The surface that this minibinder covers on the transcription elongation factor GreA, from the Parcubacteria group, is a patchwork of strands, helices and proline-containing loops, with charged side chains among the nonpolar ones. Every structure and outcome described here is computed, and none rests on a binding measurement.

Target sequence: MAKISRRKSEELRKQQGNAGPIHLTKDGFERMKEQLARLKKSMPELISEAQRTAAYGDRSDNAEYKEAKSSLRRAQGRIFNLEDQLKRVVVIEPDRNISGTVQLGSTVVLEAVDSETNREARDTEHSAGNGGRKQKTFQILGPHETDPPNGRISYKSPLGAALMNRAKGDTVTVQTESGDKTYRIIEIR

Starting binder: MESERERALRDFAEYFEPYLDRIDEGFMSEEEAVEIFMEKLKDELGMSREEAKRFIRDLVRERRRR

Predicted complex (target, then binder):
Amino acid sequence: MAKISRRKSEELRKQQGNAGPIHLTKDGFERMKEQLARLKKSMPELISEAQRTAAYGDRSDNAEYKEAKSSLRRAQGRIFNLEDQLKRVVVIEPDRNISGTVQLGSTVVLEAVDSETNREARDTEHSAGNGGRKQKTFQILGPHETDPPNGRISYKSPLGAALMNRAKGDTVTVQTESGDKTYRIIEIR
Amino acid sequence: MESERERALRDFAEYFEPYLDRIDEGFMSEEEAVEIFMEKLKDELGMSREEAKRFIRDLVRERRRR
């Protein structure tokens, strides 16, 4: 079994970042730049903490110094990766839904539907009552700009993959550990 | 009497709740969550890769029971 070192982990991140153009929406590009800026702004504090903990005489709090140094090194690695990725960004502008189908960058409005009997659509946690019919809005994006809680999901996710190239009115079904989930495409923006 | 580690675990679980929503809905896979959070769990909680996979799987399974 191969060992994964800190350097090997950095190579894997570089390899991912060196895999050619990174297609981002304009908003995704701006968010990546903002992330880099925030990380760079944290560097003075990380450096100061590493200096403070290194000044301990007998180093009885060696764990504190090790953590401060590790945090600093982690931030440096993240900065390096983001700068590398930003060099290869190609900003996409989603076509205004010219094809009428879900494409990379599309925003979709979905509605959960009962595709089979209630036994298969039963209790999916917090299903007390009639709350499972809400519409949900997602943008289908590449893996470098997803934020699933905020509605930005990957075209590689189970539902994202099932949605690609589908049209308004289509239904899609995905298997999850809690059972099959079926959704209808209400709108593609 | 809660240790720092116990607090960090609880904090992560709370942070992870919206991701559990997406996993339950099919908008995110368990494997995707492991990839996204592997470094965070390793760096902040000292977990190995296998520990992180198990921890996330346990959170998914526990959410399912609620």

The binder has three helices, and the loop between the first two lies against the target. Replacements always refer to the binder, and each variant is built on and compared with the best design so far.

## Variant 1: positions 23 and 42

In I23V+K42E, helix 1 gives up an isoleucine that grazes target T176, and helix 2 a lysine with no stable partner. The variant is a poorer predicted binder. It cannot be placed reliably on the target, and the old contacts offer little explanation.

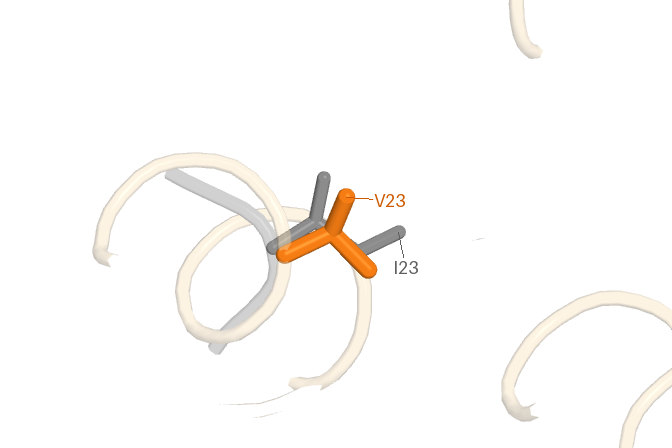
Binder replacement I23V, with no target residue near enough to draw; close-ups show old side chains in gray, new ones in orange and target residues in blue. Throughout, dashed lines are the polar contacts of just the one model drawn; the text goes by what most predictions agree on, which may be fewer bonds.

## Variant 2: positions 25 and 61

E25D+R61E shortens a helix 1 glutamate that forms a salt bridge with target K136 and a backbone hydrogen bond to Y183; R61 has no lasting contact. The pair is predicted to impair binding. Its placement is uncertain, perhaps because aspartate reaches the lysine less easily.

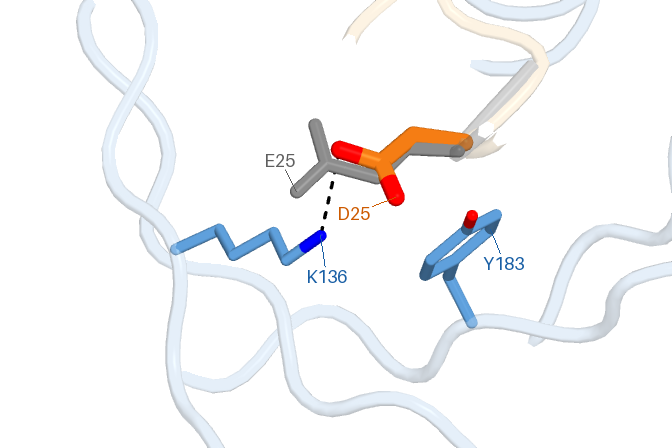
E25D beside target K136 and Y183.

## Variant 3: around the first loop

R22H+F27I+M28F+K42P alters R22, hydrogen-bonded to the backbone of target P148 and P149; F27, resting on K136, F138, L159 and Y183; M28, against P148; and the unengaged K42. A large predicted loss follows, with no dependable binding position. Besides the reshaped contacts, proline may disrupt helix 2, since it lacks a backbone amide hydrogen.

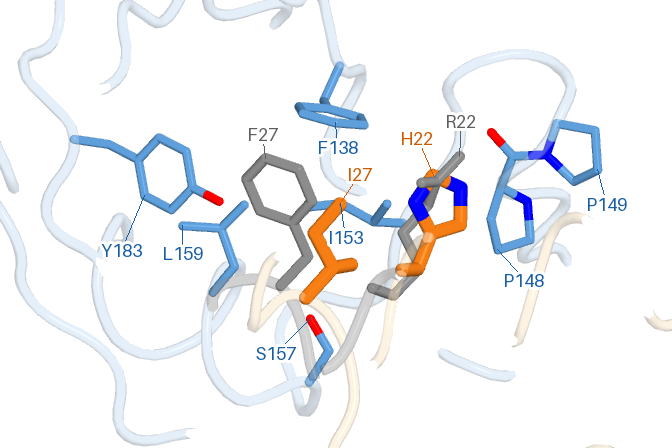
F27I and R22H near target F138, P148, P149 and L159.

## Variant 4: positions 23 and 32

I23M+E32Q changes the isoleucine near target T176 and a helix 2 glutamate lying against S157. It scores below the starting design and finds no convincing fit. Either the altered shape at 23 or the lost charge at 32 could be responsible.

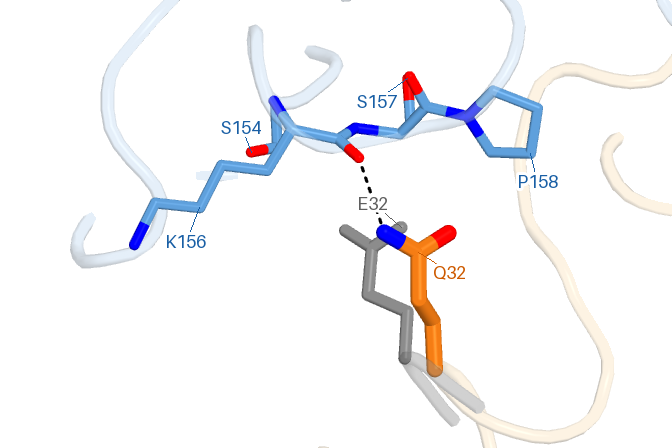
E32Q beside target S154, K156 and S157.

## Variant 5: four charged residues

E25L+E39Q+R64F+R66Y replaces the salt-bridge partners of target K136 (E25) and E177 (R64), along with two residues that have no regular contact. The result is far inferior by the score, and its orientation is unresolved. Leucine and phenylalanine cannot form those ion pairs, a plausible cost.

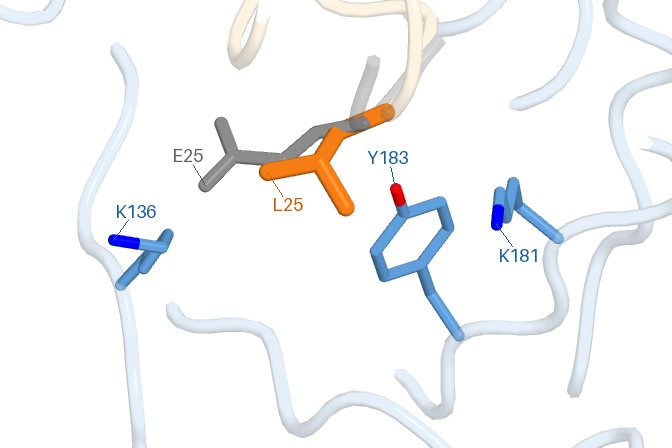
E25L near target K136, K181 and Y183.

## Variant 6: positions 25 and 43

E25D+D43N again shortens the partner of target K136, and neutralizes a helix 2 aspartate lying against R74. This is a much poorer predicted binder, with no trustworthy placement. Both changes could weaken the attraction to basic target residues.

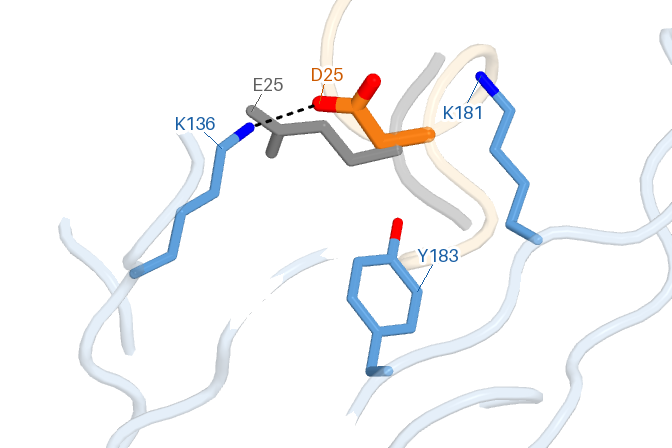
E25D with target K136, K181 and Y183.

## Variant 7: positions 22 and 45

R22Y+L45I exchanges the arginine that hydrogen-bonds to target P148 and P149, plus a helix 2 leucine outside the interface. The pair is predicted to improve binding and is carried forward.

Y22 lies against both prolines without the hydrogen bonds, and the binder shifts. Its E32 gains hydrogen bonds to target T146 and S154, while its P18 leaves P149 and its E25 loses the bonds to K136 and Y183. Aromatic rings stack well on proline, which may explain the gain, although L45I could contribute.

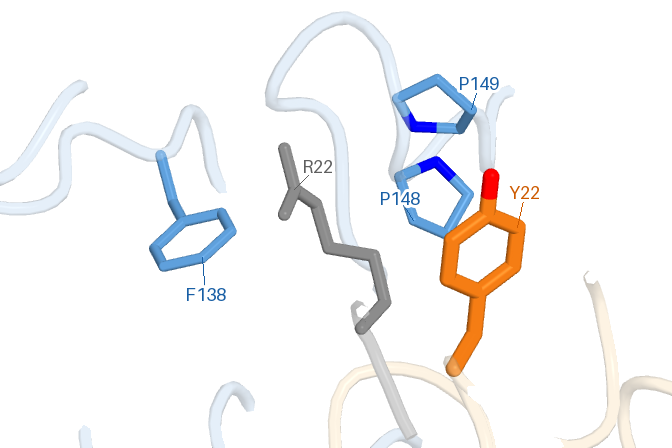
R22Y beside target F138, P148 and P149.

## Variant 8: positions 22 and 29

Y22L+S29G replaces the tyrosine on the target prolines and a loop serine that skims K156, S157 and P158. The outcome is a predicted loss. L22 still touches both prolines, but binder E32 loses its hydrogen bonds to T146 and S154. Leucine may seat the binder differently, or glycine may loosen the loop.

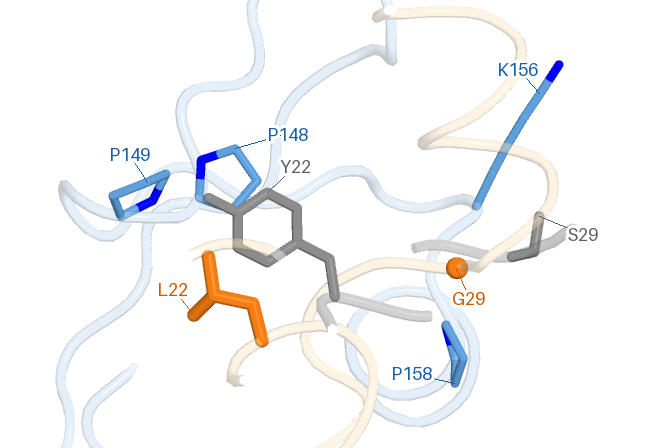
Y22L and S29G near target P148, P149, K156 and P158.

## Variant 9: positions 27 and 53

F27E+K53E puts acids in place of the loop phenylalanine, now against target K136, F138 and L159, and a helix 3 lysine without contacts. It scores above the best design so far and takes its place.

E27 forms a salt bridge with K136 while still touching F138, and binder D43 gains a backbone hydrogen bond to R74. Glutamate probably suits this mixed site because its methylene groups can meet the ring while its charge meets the lysine. K53E makes no contact, but its share is not separated.

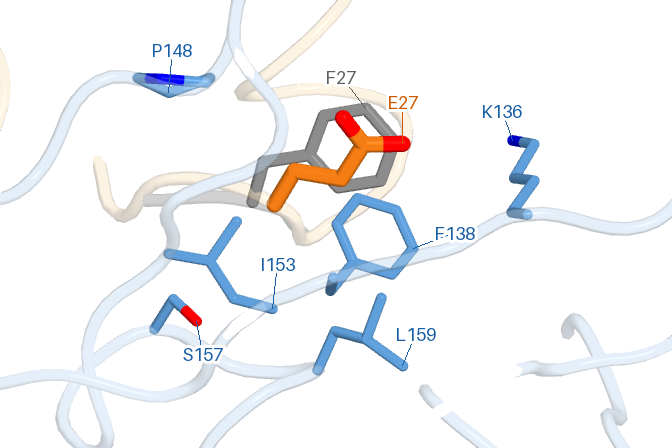
F27E among target K136, F138, I153 and L159.

## Variant 10: positions 28 and 36

M28R+I36V changes the methionine on target P148 and the helix 2 isoleucine on T146. The predicted loss is large, and no clear binding arrangement emerges. Arginine may be hard to accommodate in this spot, while valine has less reach than isoleucine.

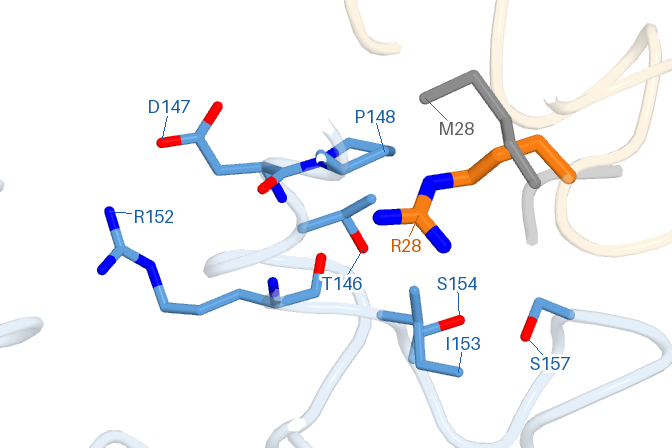
M28R, laid onto the earlier design's pose, near target T146, P148 and R152.

## Variant 11: the first loop and its flanks

D24P+G26Y+M28F+E32S involves D24, loosely near target T176 to S178; G26, bonded backbone to backbone with L159; M28, on P148; and E32, hydrogen-bonded to S154. It scores far below the best design so far and cannot be positioned with confidence. Tyrosine may crowd the close backbone approach at 26, and proline may distort helix 1.

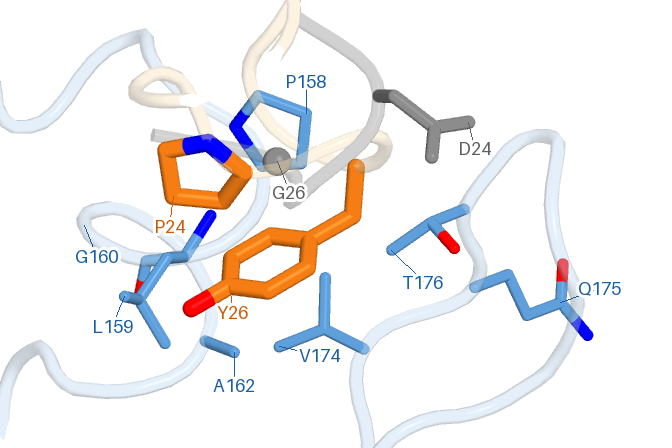
G26Y and D24P, laid onto the earlier design's pose, near target P158, L159 and T176.

## Variant 12: helices 1 and 2

Y19W+Y22A+D24V+I36P replaces both tyrosines on the target prolines, the aspartate bordering E177 and the isoleucine on T146. The variant is inferior by the score. W19 spans both prolines and binder P18 regains P149, but A22 reaches only P148, V24 stays peripheral and P36 loses T146. The lost packing, or a proline within helix 2, probably outweighs the additions.

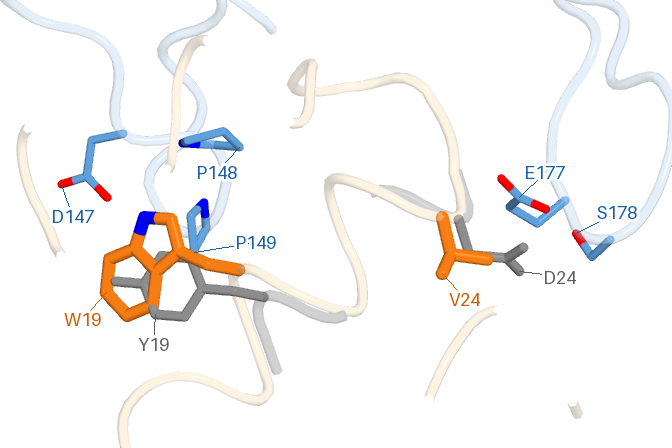
Y19W and D24V near target P148, P149 and E177.

## Variant 13: positions 27, 43, 51 and 60

E27L+D43N+E51Q+V60L neutralizes E27, paired with target K136, and D43, which now pairs with R78 and contacts R74; the other two sit in helix 3 without target partners. Together they are predicted to impair binding.

L27 nestles against F138, P148 and I153, while N43 only brushes the target. The binder moves, losing Y19 on P149, I36 on T146 and a salt bridge that E25 has formed with K181. Extra nonpolar contact apparently does not repay the lost ion pairs.

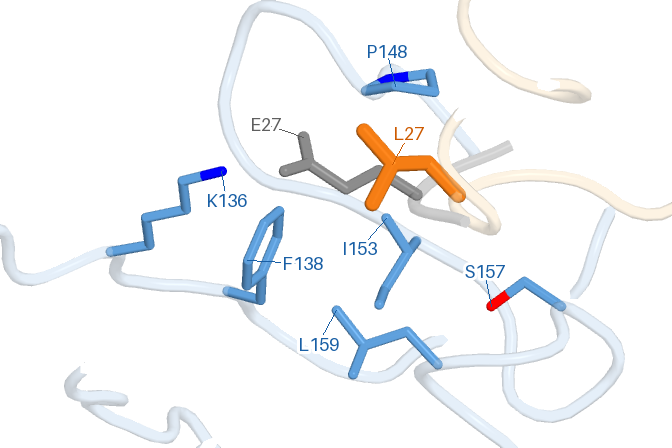
E27L among target K136, F138, P148 and I153.

## Variant 14: positions 3, 14, 38 and 56

S3T+E14R+M38G+I56V changes residues spread along the binder, none in sustained contact with the target. The variant is a better predicted binder and becomes the best design so far. The new residues also stay clear of the target, so contacts do not explain the gain; an effect on the binder's own fold is possible.

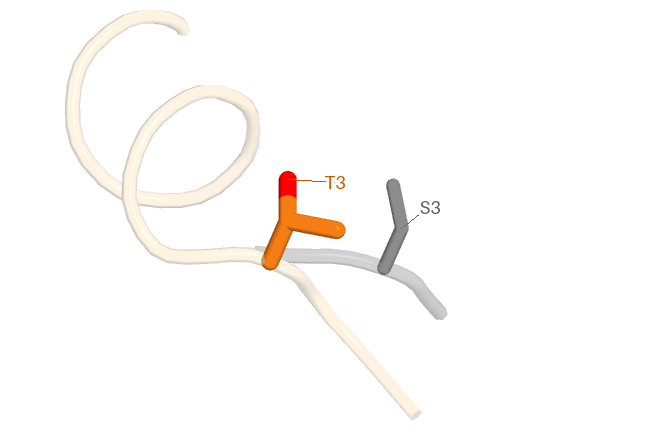
S3T, with no target residue close enough to draw.

## Variant 15: positions 28 and 42

M28Q+K42E replaces the methionine on target P148 and a lysine now at the fringe of R74. The score is essentially unchanged, and neither is kept. Q28 holds P148 and E42 makes a backbone hydrogen bond to R74; binder D24 and E32 gain contacts with E177 and P143, while I36 loses T146. Glutamine, unbranched and uncharged like methionine, seems a workable substitute.

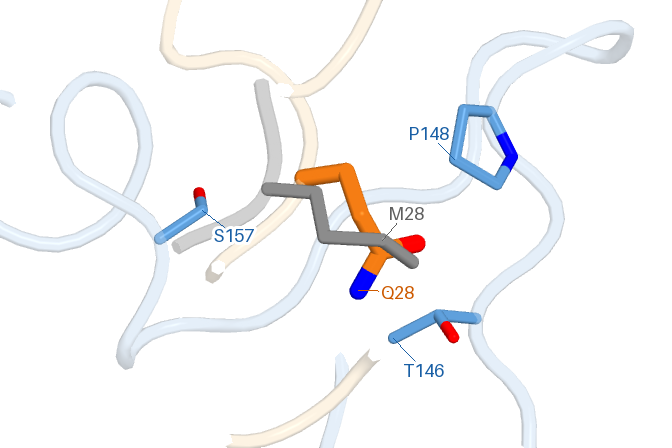
M28Q beside target T146, P148 and S157.

## Variant 16: positions 9 and 24

L9I+D24E changes a helix 1 leucine away from the interface and the aspartate just reaching target T176 and E177. Predicted binding stays level, so the pair is left behind. E24 touches E177 and S178 and bonds backbone to backbone with E177, but bringing two acids together may offset the benefit.

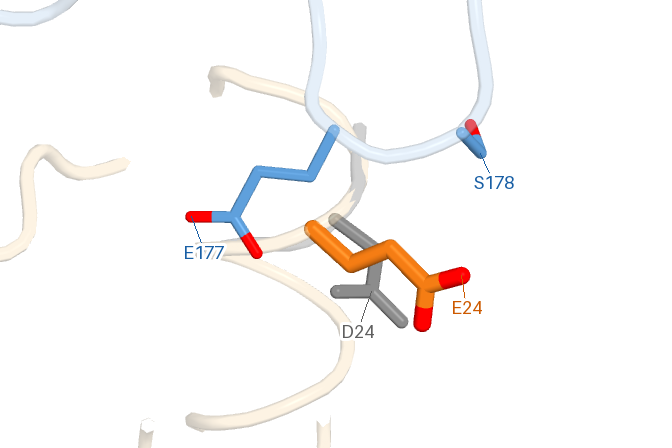
D24E beside target E177 and S178.

## Variant 17: positions 25, 32, 39 and 49

E25G+E32G+E39Y+R49K replaces E25, paired with target K181; E32, on S154 and K156; E39, paired with R78; and R49, marginally near R13. It is a far poorer predicted binder. G25 retains only glancing contact, G32 and K49 have none that lasts, and Y39 hydrogen-bonds to R78 without the charge. Lost acids and helix-weakening glycines are both likely costs.

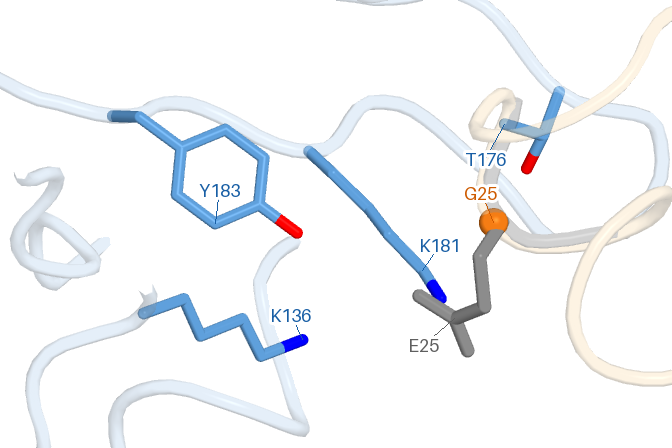
E25G near target K136, K181 and Y183.

## What the predictions favor

The best design overall is variant 14, which carries S3T+E14R+R22Y+F27E+M38G+L45I+K53E+I56V. It scores far above the start, and its interface is modelled with confidence.

Final binder: METERERALRDFARYFEPYLDYIDEGEMSEEEAVEIFGEKLKDEIGMSREEAERFVRDLVRERRRR

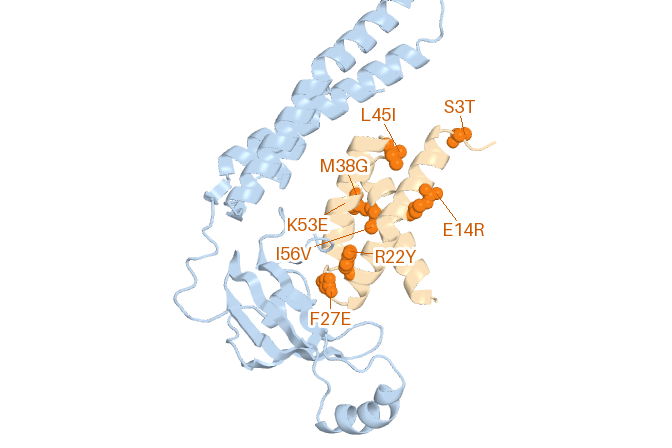
The final complex, with the target in pale blue, the binder in pale orange and side chains that differ from the start as orange spheres.

Because every variant combines replacements, preferences at single positions remain inferences. The predictions favor aromatic rings at binder positions 19 and 22 on target P148 and P149, supported by M28 on P148 and I36 on T146. Glutamine appears acceptable at 28, and G26 allows a close backbone bond to L159.

Around this center, they favor acids facing the target's basic residues: E25 with K181, E27 with K136, and E39 and D43 with R78. Binder E32 supplies a hydrogen bond to S154, and R64 pairs with the acidic E177.

The changes to avoid, judging by the combinations tried, are neutralizing those acids, shortening E25, shrinking Y22, putting a bulky residue at 26, using arginine or phenylalanine at 28, and placing proline in the binder's helices.